Mutating a minibinder against a bacterial CBS domain-containing protein

The target is a CBS domain-containing protein from bacteria.

Target sequence: MQKKIIKARDVMHEKHLELDGMATVKEALDAMKSENASVIIVKKRHEHDAFGILLLSDIAKKVLAQDRAPRRVNVYEIMSKPVISLDPDMDVRHCARLFDRFGLSNVPVINDGVVLGIVSYNELVFKGLCELIE

Starting binder sequence: MEEEEVREAIEEVKEMKREFGLKISDDLLRKAVEQAIRFGSDASARAFLRSQNLSPEEYDILNDVWSTAQIFVIAKRYRRQ

Structure prediction before any mutation:
């Protein structure tokens, strides 16, 4: 039997939220709740800019823990930028090792400046590992 | 300095080569890391990879090396480690 290779593009969650960095954290939370999302991709400001990413952990650490009002904090103030991304053709085993080595939890798959989807441990385990073991 | 980043990235990718059992020469690995850091774009990646006359397996390995070097540099510069 041939070894199966499962790639980042094969496991990624394709639906994702994008917001402008000038959105408030309140607006981000409303969008996340409405779409049942835990991650936001922050739009480029211009063609040669990088994407950003906003995680629930950013909100918990930089808004909740600091007792700040979500309507008074902008996404760009607490996001991570430039975003770390995965190559669409990367083997999911390698993705998992990168997640562990660099402490990643949610990583977009980007090709030629286009966000194709997002990979988290959920996708790595339930679409990656579970498929590899059959 | 850029030279320090290159050296650190090379060591990181060499460690991953060992961990994953990647079959690629240290010389080609070093060249790929240097190119990724100095000229890291999709166009430069494709140009470099084509210039190396690689087998399909070597292409996949070198593409992973390139991506890893990029991730390392971003994580290092923005304190994601």
């Amino acid at each position: 039997m041939q070894k199966k290779i499962i790639k980042a593009r094969d496991v990624m969650h394709e639906k994702h939220l994008e917001l402008d960095g000038m959105a408030t954290v309140k607006e981000a939370l409303d969008a996340m709740k409405s779409e049942n999302a835990s991650v936001i991709i922050v739009k480029k400001r211009h063609e040669h800019d990088a994407f950003g990413i906003l995680l629930l952990s950013d909100i918990a650490k930089k808004v909740l823990a600091q007792d700040r009002a979500p309507r008074r904090v902008n996404v760009y103030e607490i996001m991570s930028k430039p975003v770390i991304s995965l190559d669409p053709d990367m083997d999911v085993r390698h993705c998992a090792r990168l997640f562990d080595r660099f402490g990643l939890s949610n990583v977009p798959v980007i090709n030629d400046g286009v966000v194709l989807g997002i990979v988290s441990y959920n996708e790595l385990v339930f679409k990656g590992l579970c498929e590899l073991i059959e | 300095m850029e030279e320090e980043e290159v050296r650190e990235a090379i060591e990181e990718v060499k460690e991953m080569k060992r961990e994953f059992g990647l079959k690629i020469s240290d010389d080609l690995l070093r060249k790929a890391v240097e190119q990724a850091i100095r000229f890291g774009s999709d166009a430069s990646a494709r140009a470099f990879l084509r210039s190396q006359n690689l087998s399909p397996e070597e292409y996949d390995i070198l593409n992973d090396v390139w991506s890893t070097a990029q991730i390392f540099v971003i994580a290092k510069r923005y304190r994601r480690q």

All structures and binding changes described here are computed predictions, not measurements.

Step 1. Does I71Q give the binder better affinity than its parent, the best design so far?

Result: No, predicted affinity is far poorer. Ile71, in the binder's fourth helix, rests against target Ile84 and Phe102, while the glutamine variant cannot be placed reliably. A polar amide probably suits this greasy patch poorly.

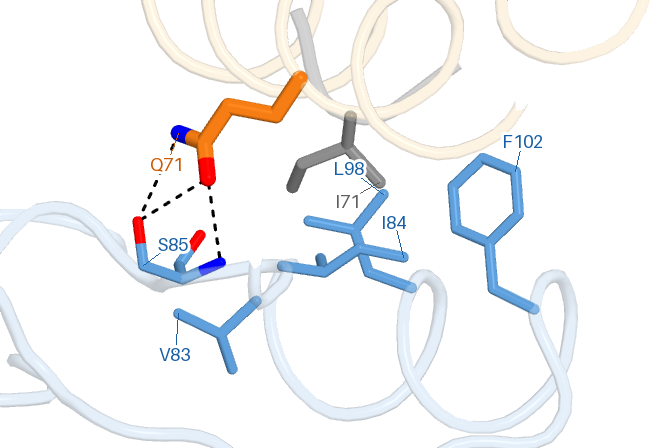
I71Q near target Ile84, Leu98 and Phe102, with the old side chain gray, the new one orange and target residues blue. In every panel, a dashed line is a polar contact in that particular model; a bond that most other predictions lack is treated as absent in the text.

Step 2. How does binding shift, if at all, with Y78R and R80F?

Result: Predicted binding hardly shifts, so the parent stays. In helix 4, Arg78 trades tyrosine's packing against target Pro82 for a hydrogen bond to its backbone and contact with target Ile84. Binder loop position 80 makes little contact either way.

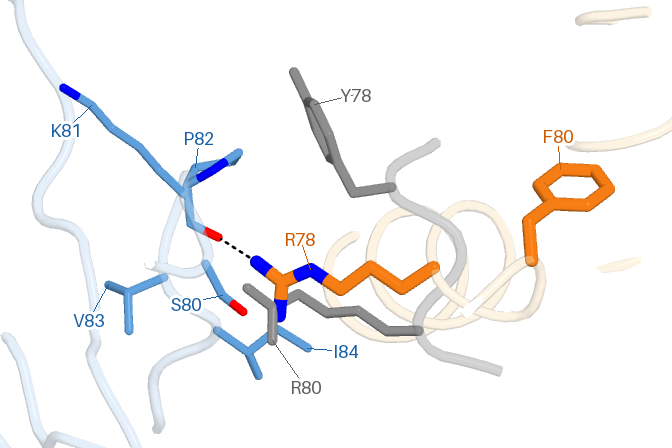
Y78R and R80F beside target Ser80 through Ile84.

Step 3. S67V with Q81I: keep or toss?

Result: Keep; predicted binding improves greatly, making this the parent. Ser67 in helix 4 only grazes target Asp87 and Met90, whereas valine settles against Met90. The binder's terminal Ile81 meets target Phe102. Helix 4 also gains packing with target Leu98 and Pro82, while helix 1 loses some with His94 and Arg101. Added nonpolar contact may explain the gain, but this step cannot separate the mutations.

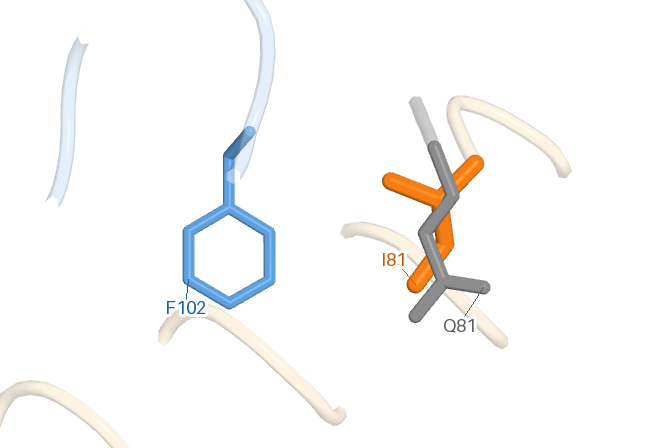
Q81I beside target Phe102.

Step 4. What does F72L do to affinity?

Result: It lowers predicted affinity sharply. Phe72 in helix 4 lies against target Phe102, and with leucine no dependable complex emerges. The smaller side chain may be unable to replace the contact between aromatic rings.

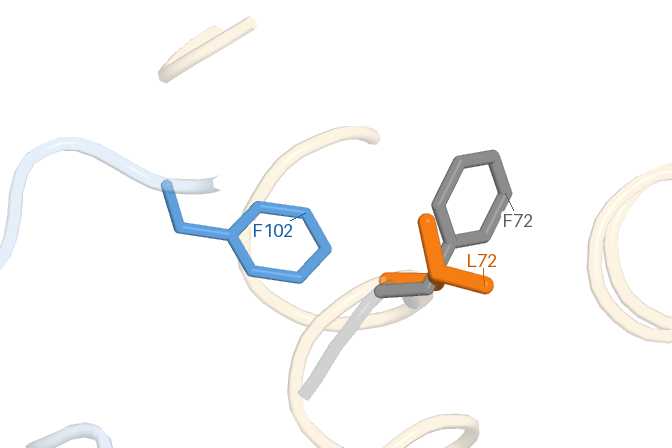
F72L beside target Phe102.

Step 5. Will A75V let the binder engage the target more strongly?

Result: Yes, more strongly in the prediction, and it joins the parent. Ala75 in helix 4 scarcely reaches target Phe102, but valine packs against it, plausibly filling a gap. Binder Thr68 also reaches that ring and binder Arg79 hydrogen-bonds to the target's Pro82 backbone, although binder Met16 leaves target Leu98.

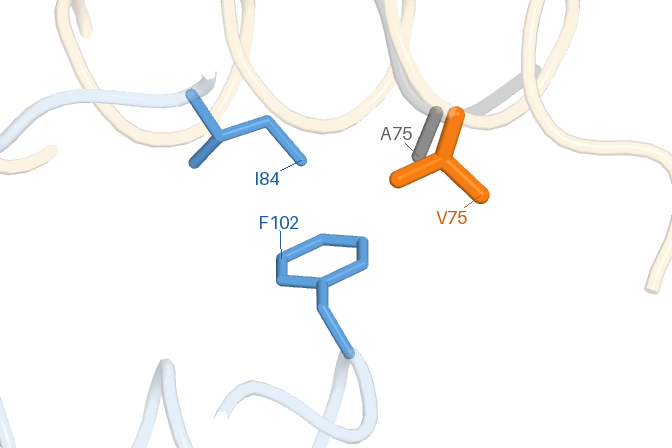
A75V near target Ile84 and Phe102.

Step 6. Do M16Q and R46K give better affinity than the parent has?

Result: No, computed affinity is poorer. Met16 in helix 1 lies along target Arg97 and Arg101, which glutamine only brushes. In helix 3, Lys46 replaces arginine's salt bridge to target Asp112 with a hydrogen bond to Asn111. Binder Glu19 also loses its salt bridge to target Arg101. Either mutation could be responsible.

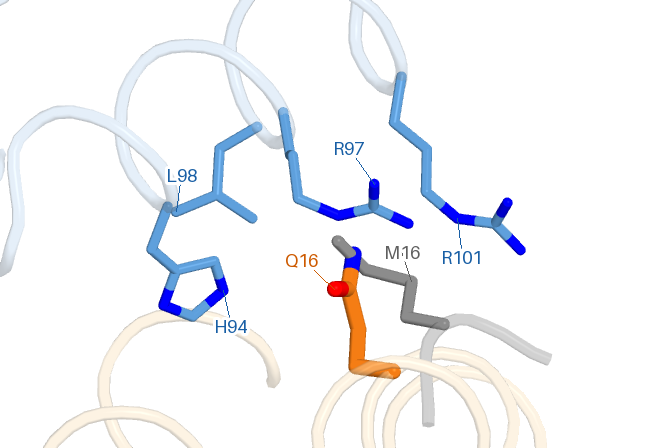
M16Q near target His94, Arg97, Leu98 and Arg101.

Step 7. How does binding shift, if at all, with M16D and N63H?

Result: Predicted binding shifts far downward, with no reliable placement. The mutations remove both the methionine that lies against target Arg97 and Arg101 and the helix 4 asparagine that hydrogen-bonds to target Asp87. A negative charge near those arginines apparently does not compensate.

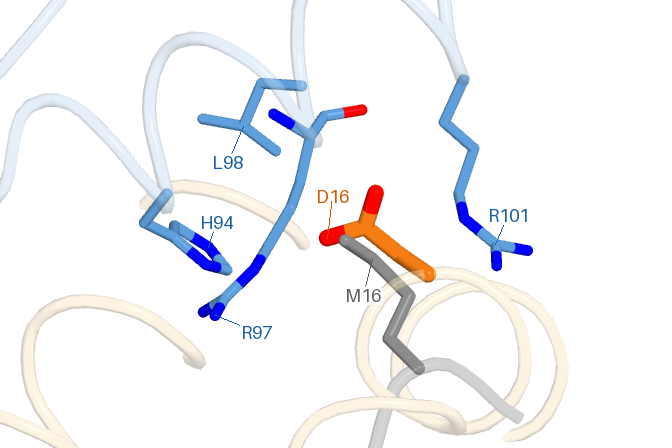
M16D, overlaid on the parent's pose, near target His94, Arg97, Leu98 and Arg101.

Step 8. M16Y with F72W: keep or toss?

Result: Toss; modelled binding worsens greatly. Tyr16 packs and hydrogen-bonds with target His94 instead of lying along the arginines, and Trp72 still meets target Phe102. Binder Glu19 and Asp42 lose their links to target Arg101 and Asp112, respectively. One or both larger rings may disturb the fit.

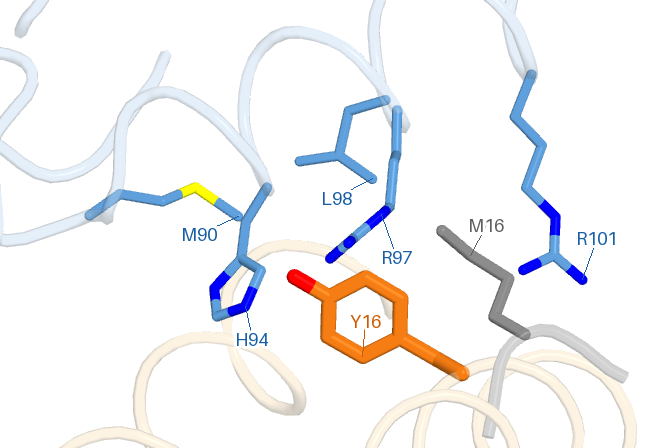
M16Y near target Met90, His94, Arg97 and Arg101.

Step 9. What do E15L and Y78F do to affinity?

Result: They lower predicted affinity sharply. Leu15 in helix 1 cannot form glutamate's salt bridge to target Arg101, and neighboring Met16 moves from the target's arginines to His94. Phe78 still touches target Pro82 but lacks tyrosine's hydroxyl. This pair alone does not show which loss matters.

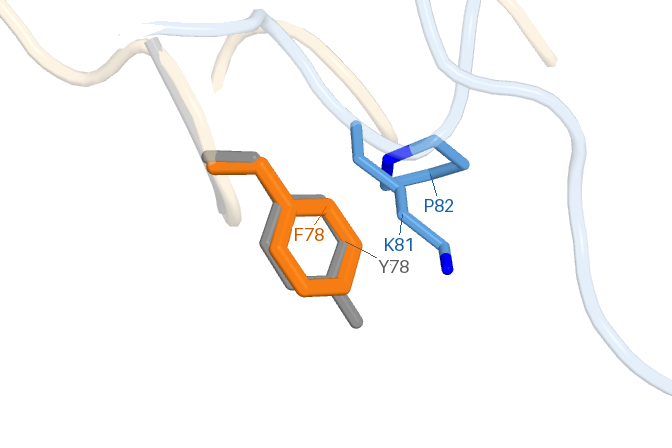
Y78F beside target Lys81 and Pro82.

Step 10. Will I81Q let the binder engage the target more strongly?

Result: No, it is predicted to bind about as strongly, and Ile81 stays. In this parent the terminal isoleucine has no lasting contact, and glutamine merely skims target Lys62. This reversal suggests that S67V supplies most of the gain in step 3.

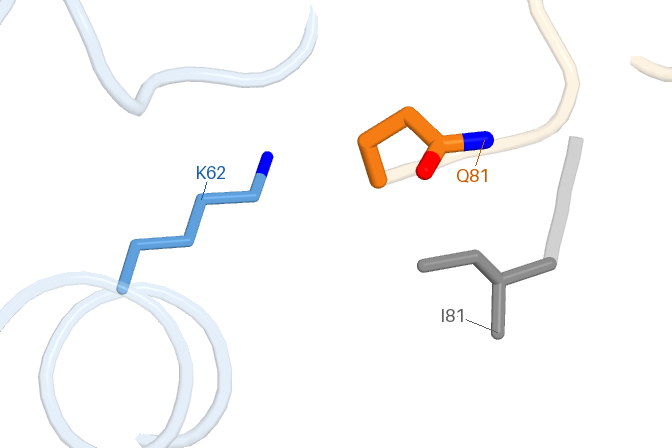
I81Q near target Lys62, with the parent overlaid on the new pose.

Step 11. Does T68V give better affinity than the parent has?

Result: No, predicted affinity is poorer. Thr68 in helix 4 hydrogen-bonds to target His94 and touches Leu98 and Phe102. Valine, similar in size but without a hydroxyl, keeps only the Leu98 contact. Threonine's mixed character seems to suit this partly polar spot.

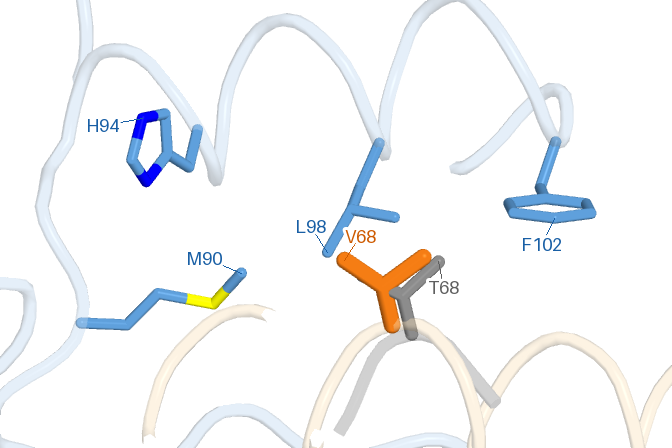
T68V near target Met90, His94, Leu98 and Phe102.

Step 12. How does binding shift, if at all, with E12Q and Y78W?

Result: Computed binding shifts far downward, and the binder's position becomes uncertain. Gln12 in helix 1 lacks the charge behind glutamate's salt bridge to target Arg101, while Trp78 adds bulk where tyrosine meets target Pro82. Either could cause the drop.

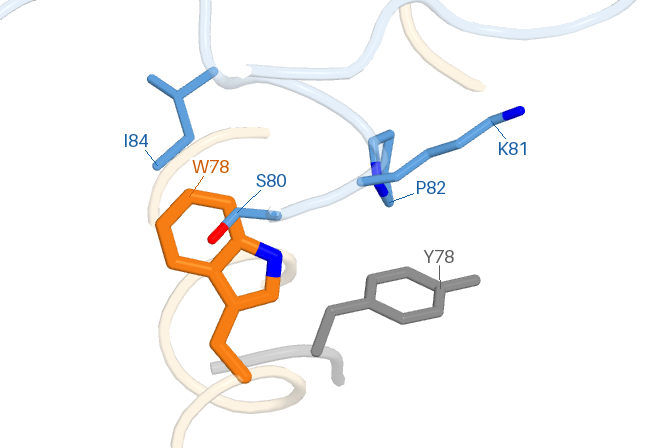
Y78W near target Ser80, Lys81, Pro82 and Ile84.

Step 13. R46K with D64H: keep or toss?

Result: Toss; predicted binding worsens. Lys46 pairs with target Asp87 instead of Asp112. His64 in helix 4 retains aspartate's contact with target His94 and adds Leu98. Both variants containing R46K fall behind, hinting that arginine is preferable, though neither isolates it.

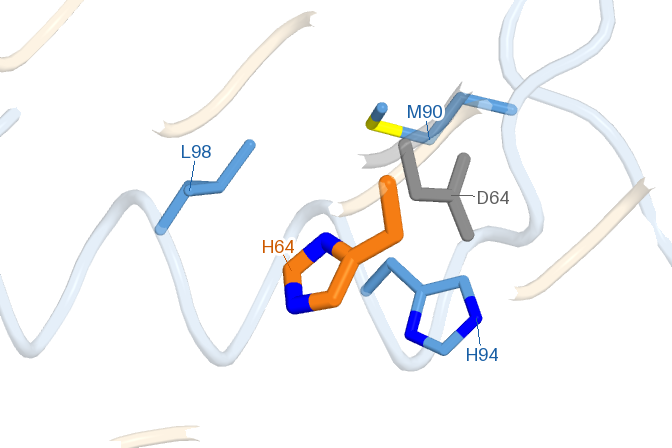
D64H near target Met90, His94 and Leu98.

Step 14. What does E15Q do to affinity?

Result: Nothing meaningful; predicted affinity holds steady and the parent stays. The salt bridge to target Arg101 disappears, as does binder Met16's contact with target Arg97. That bridge looks dispensable, so the drop in step 9 more likely involves leucine itself, Y78F or both.

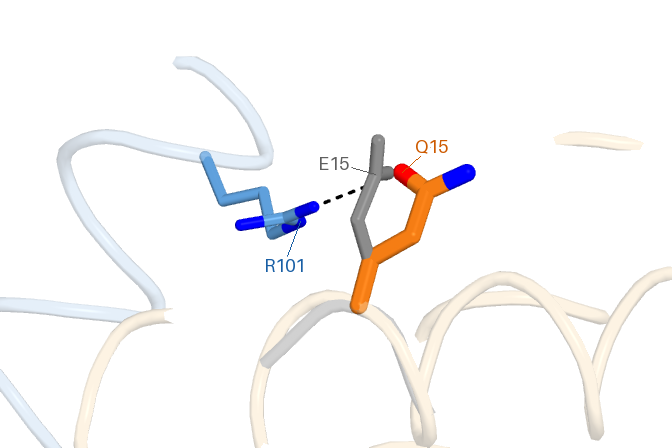
E15Q beside target Arg101.

Step 15. Will I74V let the binder engage the target more strongly?

Result: No, less strongly in the prediction. Both side chains reach from helix 4 to target Pro82 and Ile84, so the contacts do not explain the loss. Isoleucine's extra carbon may fill the space better.

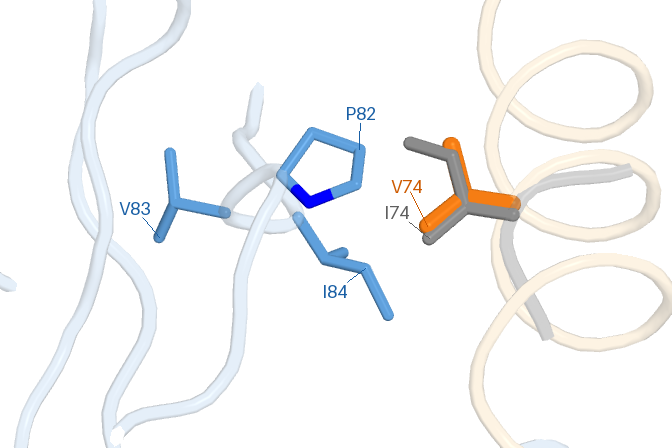
I74V beside target Pro82, Val83 and Ile84.

Step 16. Does E19Y give better affinity than the parent has?

Result: No, modelled affinity is far poorer. In helix 1, glutamate's salt bridge to target Arg101 gives way to tyrosine packing against Arg97. Binder Asp42 and Thr68 also lose their hydrogen bonds to the target, and new contacts elsewhere do not compensate. An acid probably suits this positive surface better than a bulky ring.

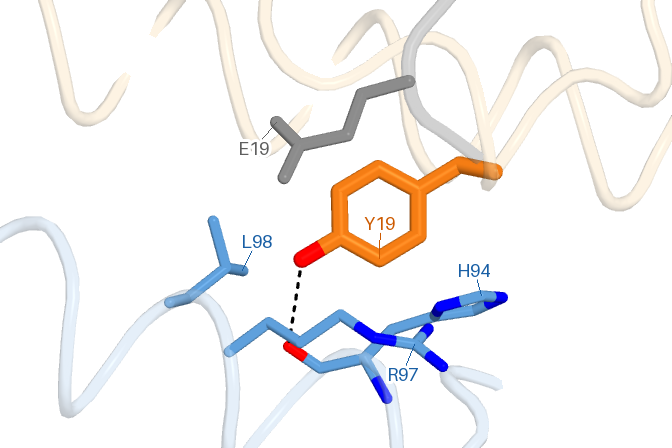
E19Y near target His94, Arg97 and Leu98, with the parent overlaid on the new pose.

Step 17. How does binding shift, if at all, with M16L?

Result: Predicted binding shifts far downward. Leucine keeps contact with target Arg101 but not Arg97, and binder Thr68 loses target Phe102. Hydrophobicity alone seems insufficient: methionine's longer, flexible, unbranched chain may follow this surface better.

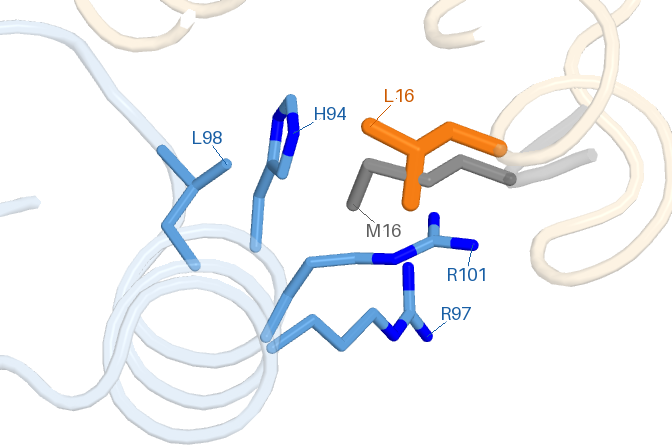
M16L near target His94, Arg97, Leu98 and Arg101.

Step 18. T68L: keep or toss?

Result: Toss; computed binding worsens greatly. Leucine touches target Leu98 and Phe102 but cannot hydrogen-bond to His94, and binder Met16 loses target Arg97. Valine also lacks the hydroxyl yet costs less, so leucine's bulk may add a penalty.

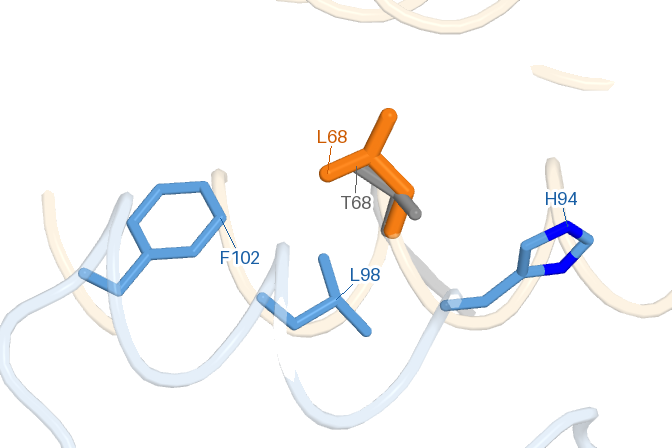
T68L near target His94, Leu98 and Phe102.

Step 19. What does D42Q do to affinity?

Result: It raises predicted affinity and is carried forward. Asp42 in helix 3 hydrogen-bonds to the backbone of target Asp112, but brings two negative charges together. Neutral glutamine keeps that bond and adds others to target Asp87 and the Ile110 backbone. Less repulsion and more hydrogen bonding plausibly explain the gain. Elsewhere, binder Glu12 gains target Arg97 and Phe102, binder Met16 and Glu19 leave target Arg101, and binder Thr68 loses its bond to target His94, suggesting that bond is not essential.

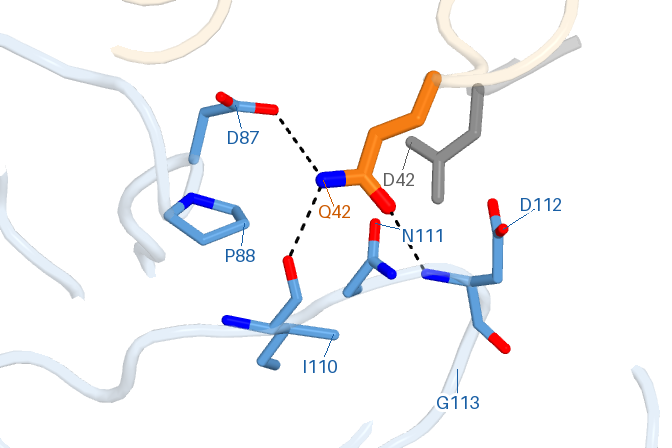
D42Q near target Asp87, Ile110, Asn111 and Asp112.

The best design overall carries D42Q, S67V, A75V and Q81I. Its interface is modelled with confidence, and it is predicted to bind far better than the starting design.

Final binder sequence: MEEEEVREAIEEVKEMKREFGLKISDDLLRKAVEQAIRFGSQASARAFLRSQNLSPEEYDILNDVWVTAQIFVIVKRYRRI

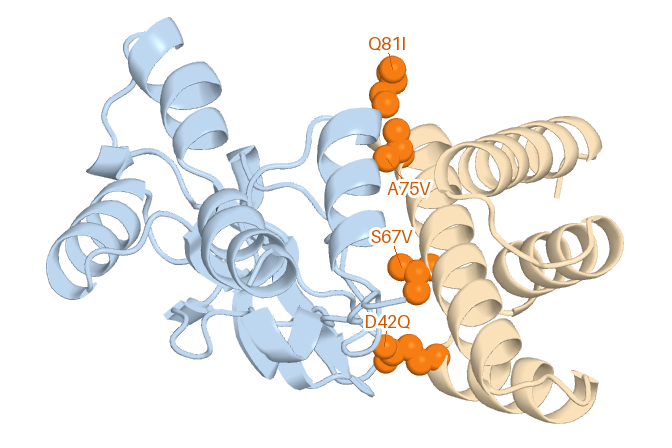
The final complex, with the target pale blue, the binder pale orange and the side chains changed by D42Q, S67V, A75V and Q81I as orange spheres.

Against this target, the predictions favor a closely fitted, largely nonpolar face on binder helix 4. Ile71, Phe72 and Val75 gather around target Phe102, binder Val67 covers target Met90, and binder Ile74 and Tyr78 meet target Pro82. Binder position 68 does best with small, partly polar threonine, while position 81 appears to matter little.

Around that face, they favor flexible Met16 and acidic Glu19, probably with Glu12, opposite the target helix bearing Arg97 and Arg101. Opposite target Asp87 and Asp112, they favor a neutral hydrogen-bonding glutamine at binder position 42 and, less certainly, arginine at 46. The changes to avoid in the binder, by these predictions, are adding polarity at 71, shrinking 72 or 74, placing leucine at 16 or 68 or tyrosine at 19, and setting an acid beside the target's Asp112.